Engineer: The surface to cover is a patch where helix meets loop, rich in lysine and tyrosine, on excisionase from Clostridia. The sequence shown may be only one domain of the protein. The binder is a nanobody of 112 residues.
Target, excisionase: MSYETVPGKETDPSRDQKYESPLMTFEEFLAYLKIGRTKGRELTRNPNYRFVVRIGRKVMVHKELLDDYLKKAAKYGLDI
Starting nanobody, the first template: EVQLVESGGGLVQAGGSLRLSCVASGITFRLLLMAWYRQPPGNERDWVATIGQRIIEYADSVKGRFTVSRDNAKNTLYLQMNSLEPEDTATYYCWDLIIDIWGQGTLVTVSS

Predicted starting complex, target first:
């Protein structure tokens, strides 16, 4: 039997370093805030909120900017 | 483009009053979280007051003399300044903490 072992194809460290995205998808945003789709669309369509990022037709939410807004809302009594 | 424009500054005698306005223009929005800051000549900007929807805070140096308010229908923030003192001399700025923009300022000079 010549050598037959499985090829060493898995030597790739598989850049398994995961880069956490600063952006959430719309569905992740809904789950993150625990809100329904109607409220989520209302929030992401409001041009005064600075946590929305549009990539082509995709509506994304910048997590750190959303968290900053949530802190302000709690501190200063803002409605969402 | 959203712009904040302050007005109402001027020269006033100590003990007098002024009312400052900050008018927002540009896309339609509600003024949710706004602040007044002031910059005395040659000094850093100092916080004066912050107004949210349910909470209003003032710097200790202006409590009882200054009142902040807003009229969302007019996209306008107000600062009523009473019992003015020479130490209140500064350029006054409004700041929208949601959009993170500043106005260009209005100068208040309080003479002895």
């Amino acid at each position: 039997m010549s050598y037959e072992t499985v090829p060493g194809k898995e030597t790739d460290p598989s850049r398994d370093q995961k880069y956490e995205s600063p952006l959430m998808t719309f569905e992740e945003f809904l789950a993150y805030l625990k809100i329904g789709r109607t409220k989520g669309r209302e929030l992401t369509r409001n041009p005064n909120y600075r946590f929305v990022v549009r990539i082509g037709r995709k509506v994304m939410v910048h997590k750190e900017l959303l968290d900053d807004y949530l802190k302000k809302a709690a501190k200063y009594g803002l409605d969402i | 483009e959203v712009q904040l424009v302050e007005s109402g500054g001027g020269l006033v005698q100590a003990g007098g009053s002024l009312r400052l306005s900050c008018v927002a223009s540009g896309i339609t929005f509600r003024l949710l979280l706004m602040a007044w800051y002031r910059q005395p000549p040659g000094n850093e900007r100092d916080w004066v007051a912050t107004i949210g929807q349910r909470i209003i805070e003032y710097a200790d140096s202006v409590k009882g003399r200054f009142t902040v308010s807003r009229d969302n229908a007019k996209n306008t923030l107000y600062l009523q300044m009473n019992s003015l003192e020479p130490e209140d001399t500064a350029t006054y700025y409004c700041w929208d903490l949601i959009i993170d923009i500043w106005g260009q300022g209005t100068l208040v000079t309080v003479s002895s």
Which target residues make up the patch?

Analyst: The helices supply Lys39, Tyr69, Lys72, Lys75 and Tyr76. The loops supply Asn46, Asn48, Tyr49, Arg50, Gly77, Leu78, Asp79 and Ile80. So the patch is mostly basic and aromatic, with one acid, Asp79. Every structure and outcome discussed here is computed by a structural model; they are plausible, but no experiment has checked them.

Engineer: Compared with the template, does the mutant with Gly52 to Leu in CDR2 and Ile98 to Glu in CDR3 improve binding to the target?

Analyst: No, binding is predicted to decline, and the template stays. The model cannot place either version reliably on the target, so there are no contacts to explain the result. Nor can the two substitutions be separated.

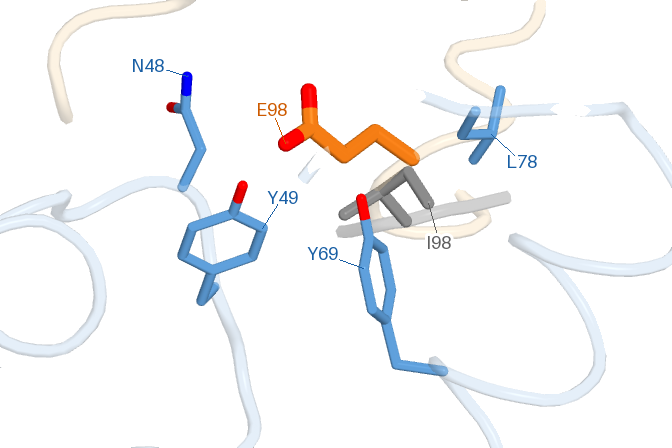
Ile98 to Glu, with the old side chain in gray, the new one in orange and target residues Asn48, Tyr49, Tyr69 and Leu78 in blue. The close-ups each come from a single predicted structure, whose polar contacts are dashed; the discussion ignores those that don't recur across predictions.

Engineer: Is Arg54 to Lys, in CDR2, a favourable change for binding the target?

Analyst: Neutral by prediction, neither favourable nor harmful, so the template is kept. Placement is still unreliable with either residue. Both side chains are positively charged, which may be why little changes, but no contact is available to confirm it.

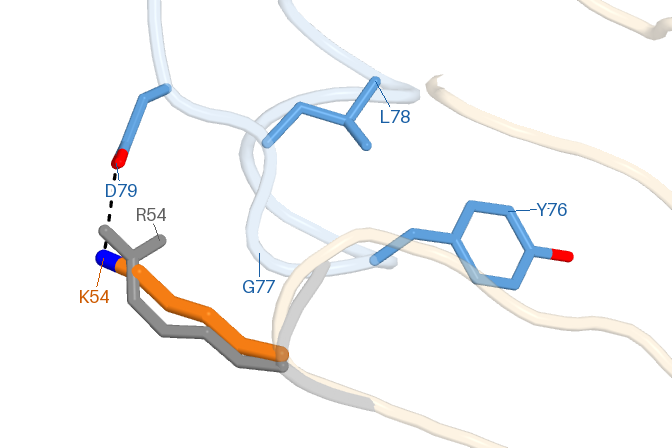
Arg54 to Lys, drawn with target residues Tyr76, Gly77, Leu78 and Asp79.

Engineer: If we introduce Ile27 to Tyr in CDR1 together with Gln53 to Asn in CDR2, should we expect the binder to improve?

Analyst: Yes, a large improvement is expected, and this mutant becomes the template. Neither original residue has a dependable contact to compare. In the new model, the binder's Asn53 rests against the target's Leu78 and Asp79, and its side chain hydrogen-bonds to the backbone of Asp79. A short polar side chain plausibly suits that spot. Tyr27 has no lasting contact with the target, yet the substitutions came together, so its share is unknown.

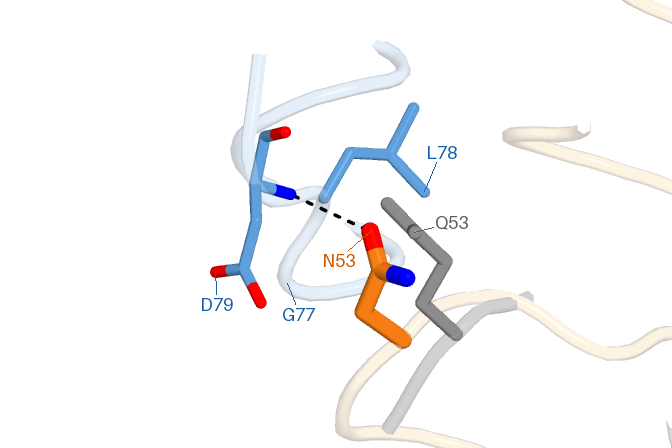
Gln53 to Asn, drawn with target residues Gly77, Leu78 and Asp79.

Engineer: With Phe29 to Asn in CDR1 and Asn53 to Ser in CDR2, does the binder become less sticky toward the target?

Analyst: No, it is predicted to be about equally sticky, and the template stays. Phe29 lies against the target's Asn46; Asn29 hydrogen-bonds to it instead. Ser53 keeps Asn53's contacts with Leu78 and Asp79 and adds a backbone-to-backbone hydrogen bond with Tyr76. Elsewhere, the binder's Arg30 loses its hydrogen bond to the backbone of Asp79, and also its position near the like-charged Lys39. The gains and losses may roughly cancel.

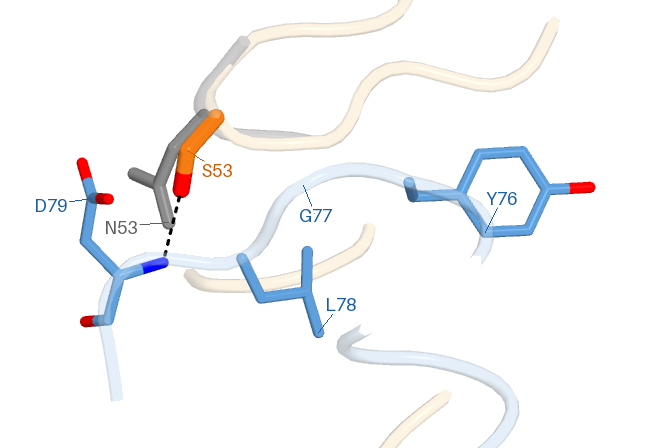
Asn53 to Ser, drawn with target residues Tyr76, Gly77, Leu78 and Asp79.

Engineer: How would Arg54 to Leu plus Ile55 to Gly, both in CDR2, change the binder's engagement with the target?

Analyst: The pair is predicted to weaken engagement severely, so the template is unchanged. In the template, Arg54 forms a salt bridge with the target's Asp79 and sits against Gly77, with hydrogen bonds there from both its backbone and its side chain. Ile55 lies against Tyr76. The mutant loses its reliable placement altogether. Leucine has no charge to offer Asp79 and glycine has no side chain to cover Tyr76, so either loss may contribute.

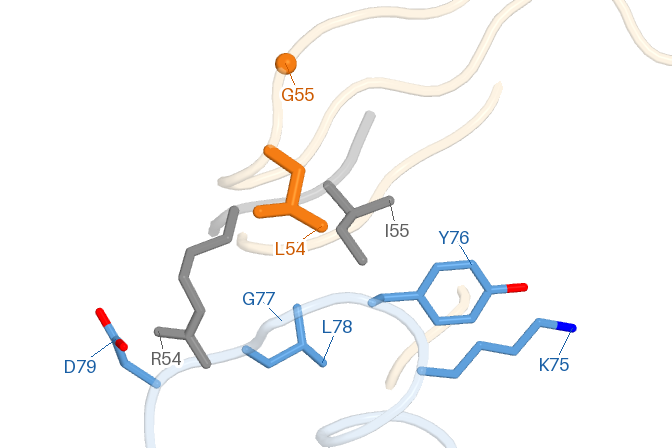
Arg54 to Leu and Ile55 to Gly, drawn with target residues Lys75, Tyr76, Gly77, Leu78 and Asp79.

Engineer: Should Arg30 to His plus Leu33 to Tyr, both in CDR1, go into the affinity-maturation round?

Analyst: No; the pair seems to undermine binding badly in the prediction, and the template stays. Arg30 hydrogen-bonds to the backbone of the target's Asp79, although it also sits near Lys39, which carries the same charge. Leu33 nestles among Lys72, Tyr76 and Leu78. Neither replacement has a dependable contact. Tyrosine may be too bulky for leucine's place, but the pairing leaves that open.

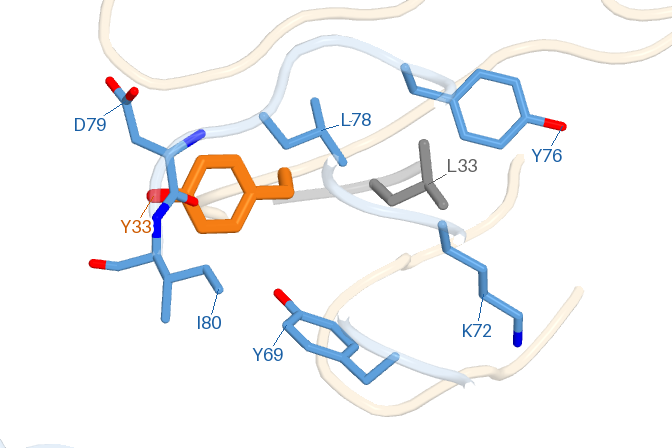
Leu33 to Tyr, drawn with target residues Tyr69, Lys72, Tyr76, Leu78, Asp79 and Ile80.

Engineer: Does the mutant with Asp100 to Asn, in CDR3, bind the target better than the template?

Analyst: No, predicted binding falls sharply, and the template is retained. Asp100 forms a salt bridge with the target's Arg50. Asparagine is close in size but neutral, and the model no longer finds a trustworthy placement. As this is a single substitution, the likely reason is the lost negative charge.

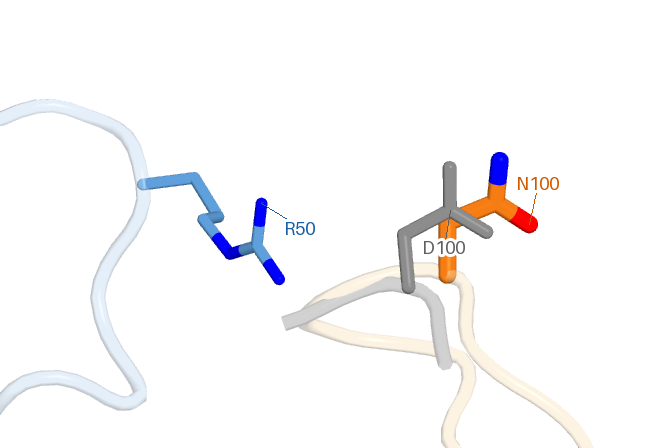
Asp100 to Asn, drawn with target residue Arg50.

Engineer: Is the combination of Ile55 to Lys in CDR2 and Asp100 to Glu in CDR3 favourable for binding the target?

Analyst: Yes, favourable by prediction, and this mutant becomes the new template. Lys55 still lies against the target's Tyr76, as Ile55 did. Glu100 keeps the salt bridge with Arg50, adds one with Lys72 and rests against Arg50; its longer acidic side chain may help it serve both. Around them, Asn53 and Arg54 gain backbone-to-backbone hydrogen bonds with Tyr76, and Glu57 gains a hydrogen bond to that same tyrosine. The credit cannot be divided between the two substitutions.

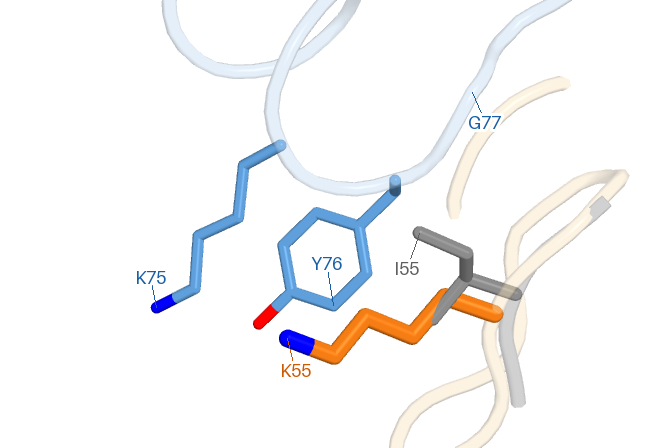
Ile55 to Lys, drawn with target residues Lys75, Tyr76 and Gly77.

Engineer: If we introduce Arg30 to Lys and Leu32 to Asp, both in CDR1, should we expect the binder to improve?

Analyst: No, expect a decline, according to the model; the template stays. Arg30's hydrogen bond to the backbone of the target's Asp79 disappears, and Lys30 finds no lasting contact. Leu32 lies against Ile80, whereas Asp32 only grazes Leu78. Asn53 also loses its backbone bond with Tyr76. A charged aspartate is probably a poor partner for greasy Ile80, though the lysine may matter as well.

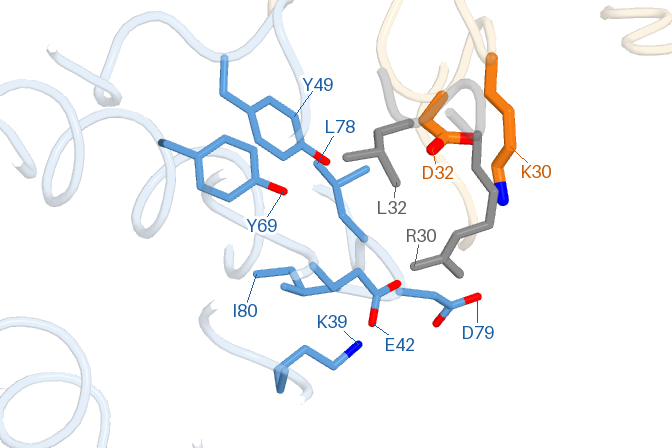
Arg30 to Lys and Leu32 to Asp, drawn with target residues Lys39, Glu42, Tyr49, Tyr69, Leu78, Asp79 and Ile80.

Engineer: With Arg54 to Pro in CDR2 and Ile98 to Val in CDR3, does the binder become less sticky toward the target?

Analyst: Yes, far less sticky by prediction, and the template is kept. Arg54 now bonds through its backbone to the target's Tyr76, while its side chain reaches the backbone of Gly77 and forms the salt bridge with Asp79. Ile98 rests on Tyr49 and Tyr69. The mutant has no dependable placement. Proline removes arginine's charge, while valine is only slightly smaller than isoleucine, so position 54 is the likelier culprit, though this pair cannot prove it.

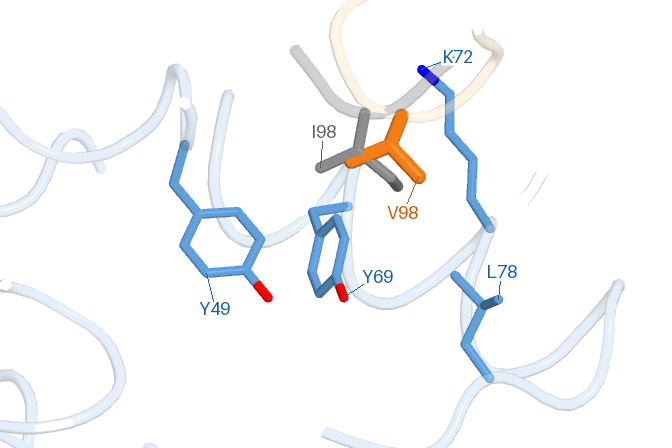
Ile98 to Val, drawn with target residues Tyr49, Tyr69, Lys72 and Leu78.

Engineer: How would Leu97 to Asp, in CDR3, change the binder's engagement with the target?

Analyst: It is predicted to strengthen engagement, and the mutant becomes the template. The backbone at position 97 hydrogen-bonds to the target's Lys72 both before and after. What is new is a salt bridge between Asp97 and that lysine. Since nothing else is substituted, the added opposite charge is the natural explanation.

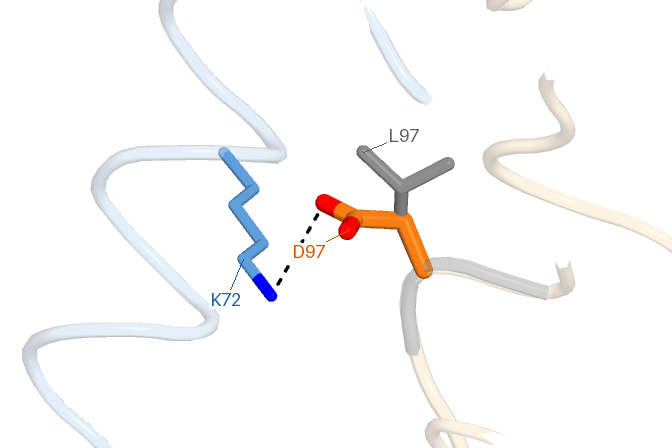
Leu97 to Asp, drawn with target residue Lys72.

Engineer: Should Arg54 to Asp in CDR2, with Ile98 to Glu in CDR3, go into the affinity-maturation round?

Analyst: No; the prediction is a large loss of binding, and the template stays. Arg54's links to the target's Tyr76, Gly77 and Asp79, and Ile98's contact with Tyr49 and Tyr69, all give way to an unreliable placement. Aspartate would face Asp79 with the same charge, and glutamate would put a charge where a greasy side chain sits against two aromatic rings. Either could do the damage.

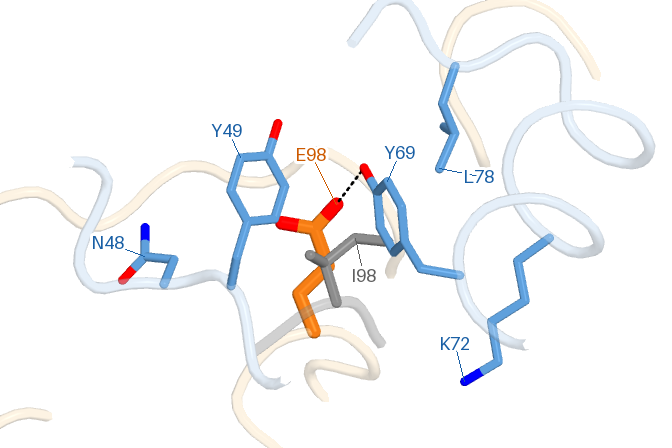
Ile98 to Glu, drawn with target residues Asn48, Tyr49, Tyr69, Lys72 and Leu78.

Engineer: Compared with the template, does Glu57 to Val in CDR2 plus Ile99 to Tyr in CDR3 improve binding?

Analyst: No, binding is predicted to decline steeply, so the template is unchanged. Glu57 touches the target's Tyr76 and hydrogen-bonds to it; Ile99 sits against Asn48 and Tyr49. Neither new residue has a dependable contact. Valine cannot make a side-chain hydrogen bond, and tyrosine may be too large at 99, but the effects are not separated.

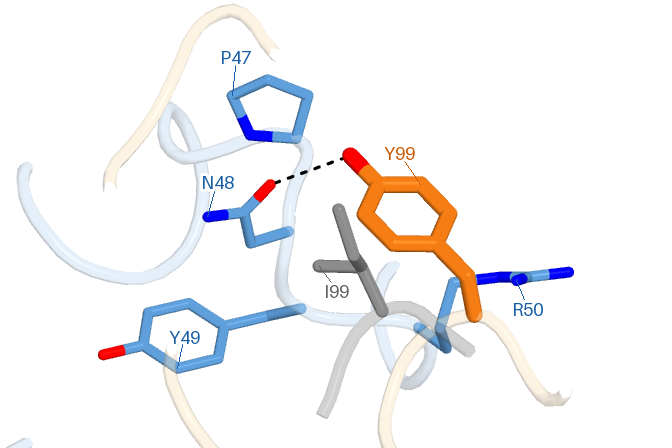
Ile99 to Tyr, drawn with target residues Pro47, Asn48, Tyr49 and Arg50.

Engineer: Is Asn53 to Tyr, in CDR2, a favourable change for binding the target?

Analyst: Unfavourable, and strongly so by prediction; the template stays. Tyr53 keeps the backbone bond with the target's Tyr76 but loses Asn53's contacts with Leu78 and Asp79, including the hydrogen bond to Asp79's backbone. Further off, Val2 leaves Asn48, Arg30 moves away from Lys39, and Glu100 drops its salt bridge with Lys72. Glu57 gains one with Lys75, which evidently does not compensate. The large ring probably does not fit where asparagine did.

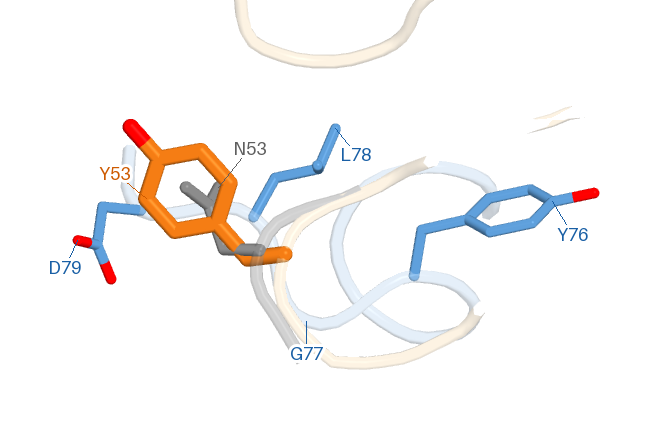
Asn53 to Tyr, drawn with target residues Tyr76, Gly77, Leu78 and Asp79.

Engineer: If we introduce Leu33 to Tyr in CDR1 and Ile99 to Tyr in CDR3, should we expect the binder to improve?

Analyst: No, expect a steep decline, on the model's evidence, and no change of template. Leu33's contacts with the target's Lys72, Tyr76 and Leu78 are lost, as are Ile99's with Asn48 and Tyr49. Each tyrosine has now appeared in two poorly predicted pairs. Excess bulk is a fair suspicion for both, but neither has been tested alone.

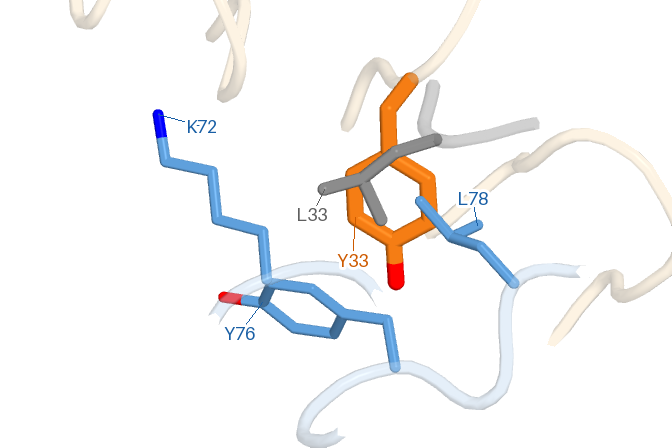
Leu33 to Tyr, drawn with target residues Lys72, Tyr76 and Leu78.

Engineer: With Thr50 to Ile, in CDR2, does the binder become less sticky toward the target?

Analyst: Yes, less sticky by prediction, so the template stands. Ile50 still lies against the target's Tyr76, just as Thr50 does. The losses are elsewhere: Phe29 leaves Asn48, and Glu100 loses its salt bridge with Lys72. The contacts do not show how position 50 causes this.

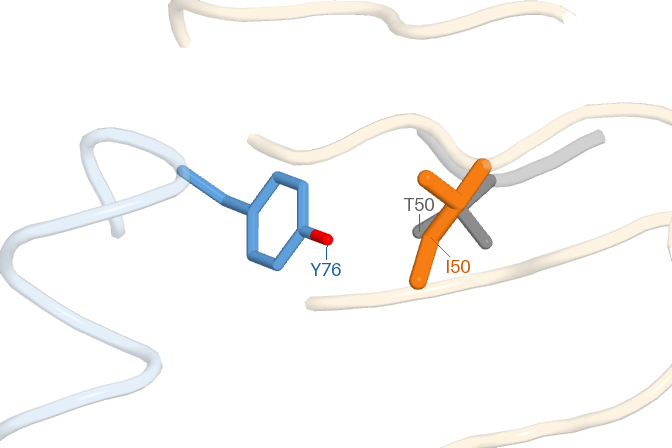
Thr50 to Ile, drawn with target residue Tyr76.

Engineer: Which design finishes as the overall best?

Analyst: The mutant that gained Leu97 to Asp. It also carries Ile27 to Tyr, Gln53 to Asn, Ile55 to Lys and Asp100 to Glu, and is predicted to be far better than the starting nanobody.
Final nanobody: EVQLVESGGGLVQAGGSLRLSCVASGYTFRLLLMAWYRQPPGNERDWVATIGNRKIEYADSVKGRFTVSRDNAKNTLYLQMNSLEPEDTATYYCWDDIIEIWGQGTLVTVSS

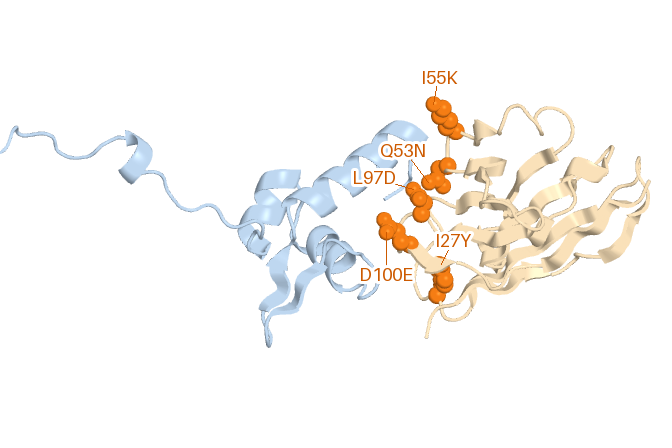
The whole final complex, with the target in pale blue, the binder in pale orange and the side chains that differ from the start as orange spheres.

Engineer: What, then, does this target want from a binder?

Analyst: The predictions favor acids in CDR3 facing the target's basic residues: Asp97 for Lys72, and Glu100 for Arg50 and Lys72. Neutralising position 100 is costly even on its own. In CDR2, they favor a small polar residue at 53, where asparagine and serine look similar and tyrosine fares badly. They also favor a positive charge at 54 to meet Asp79: leucine, proline and aspartate all accompany large losses, though always with a partner substitution. Lys55, Glu57 and Thr50 cover Tyr76, and isoleucine at 50 is best avoided.

Greasy side chains appear to suit 33, 98 and 99, against Tyr76 and Leu78, the pair Tyr49 and Tyr69, and Asn48 with Tyr49, respectively. Avoid tyrosine at 33 or 99 and glutamate at 98, with the caution that each was tried only in pairs. Arginine at 30 also looks worth keeping for its bond to Asp79's backbone, with the same caution.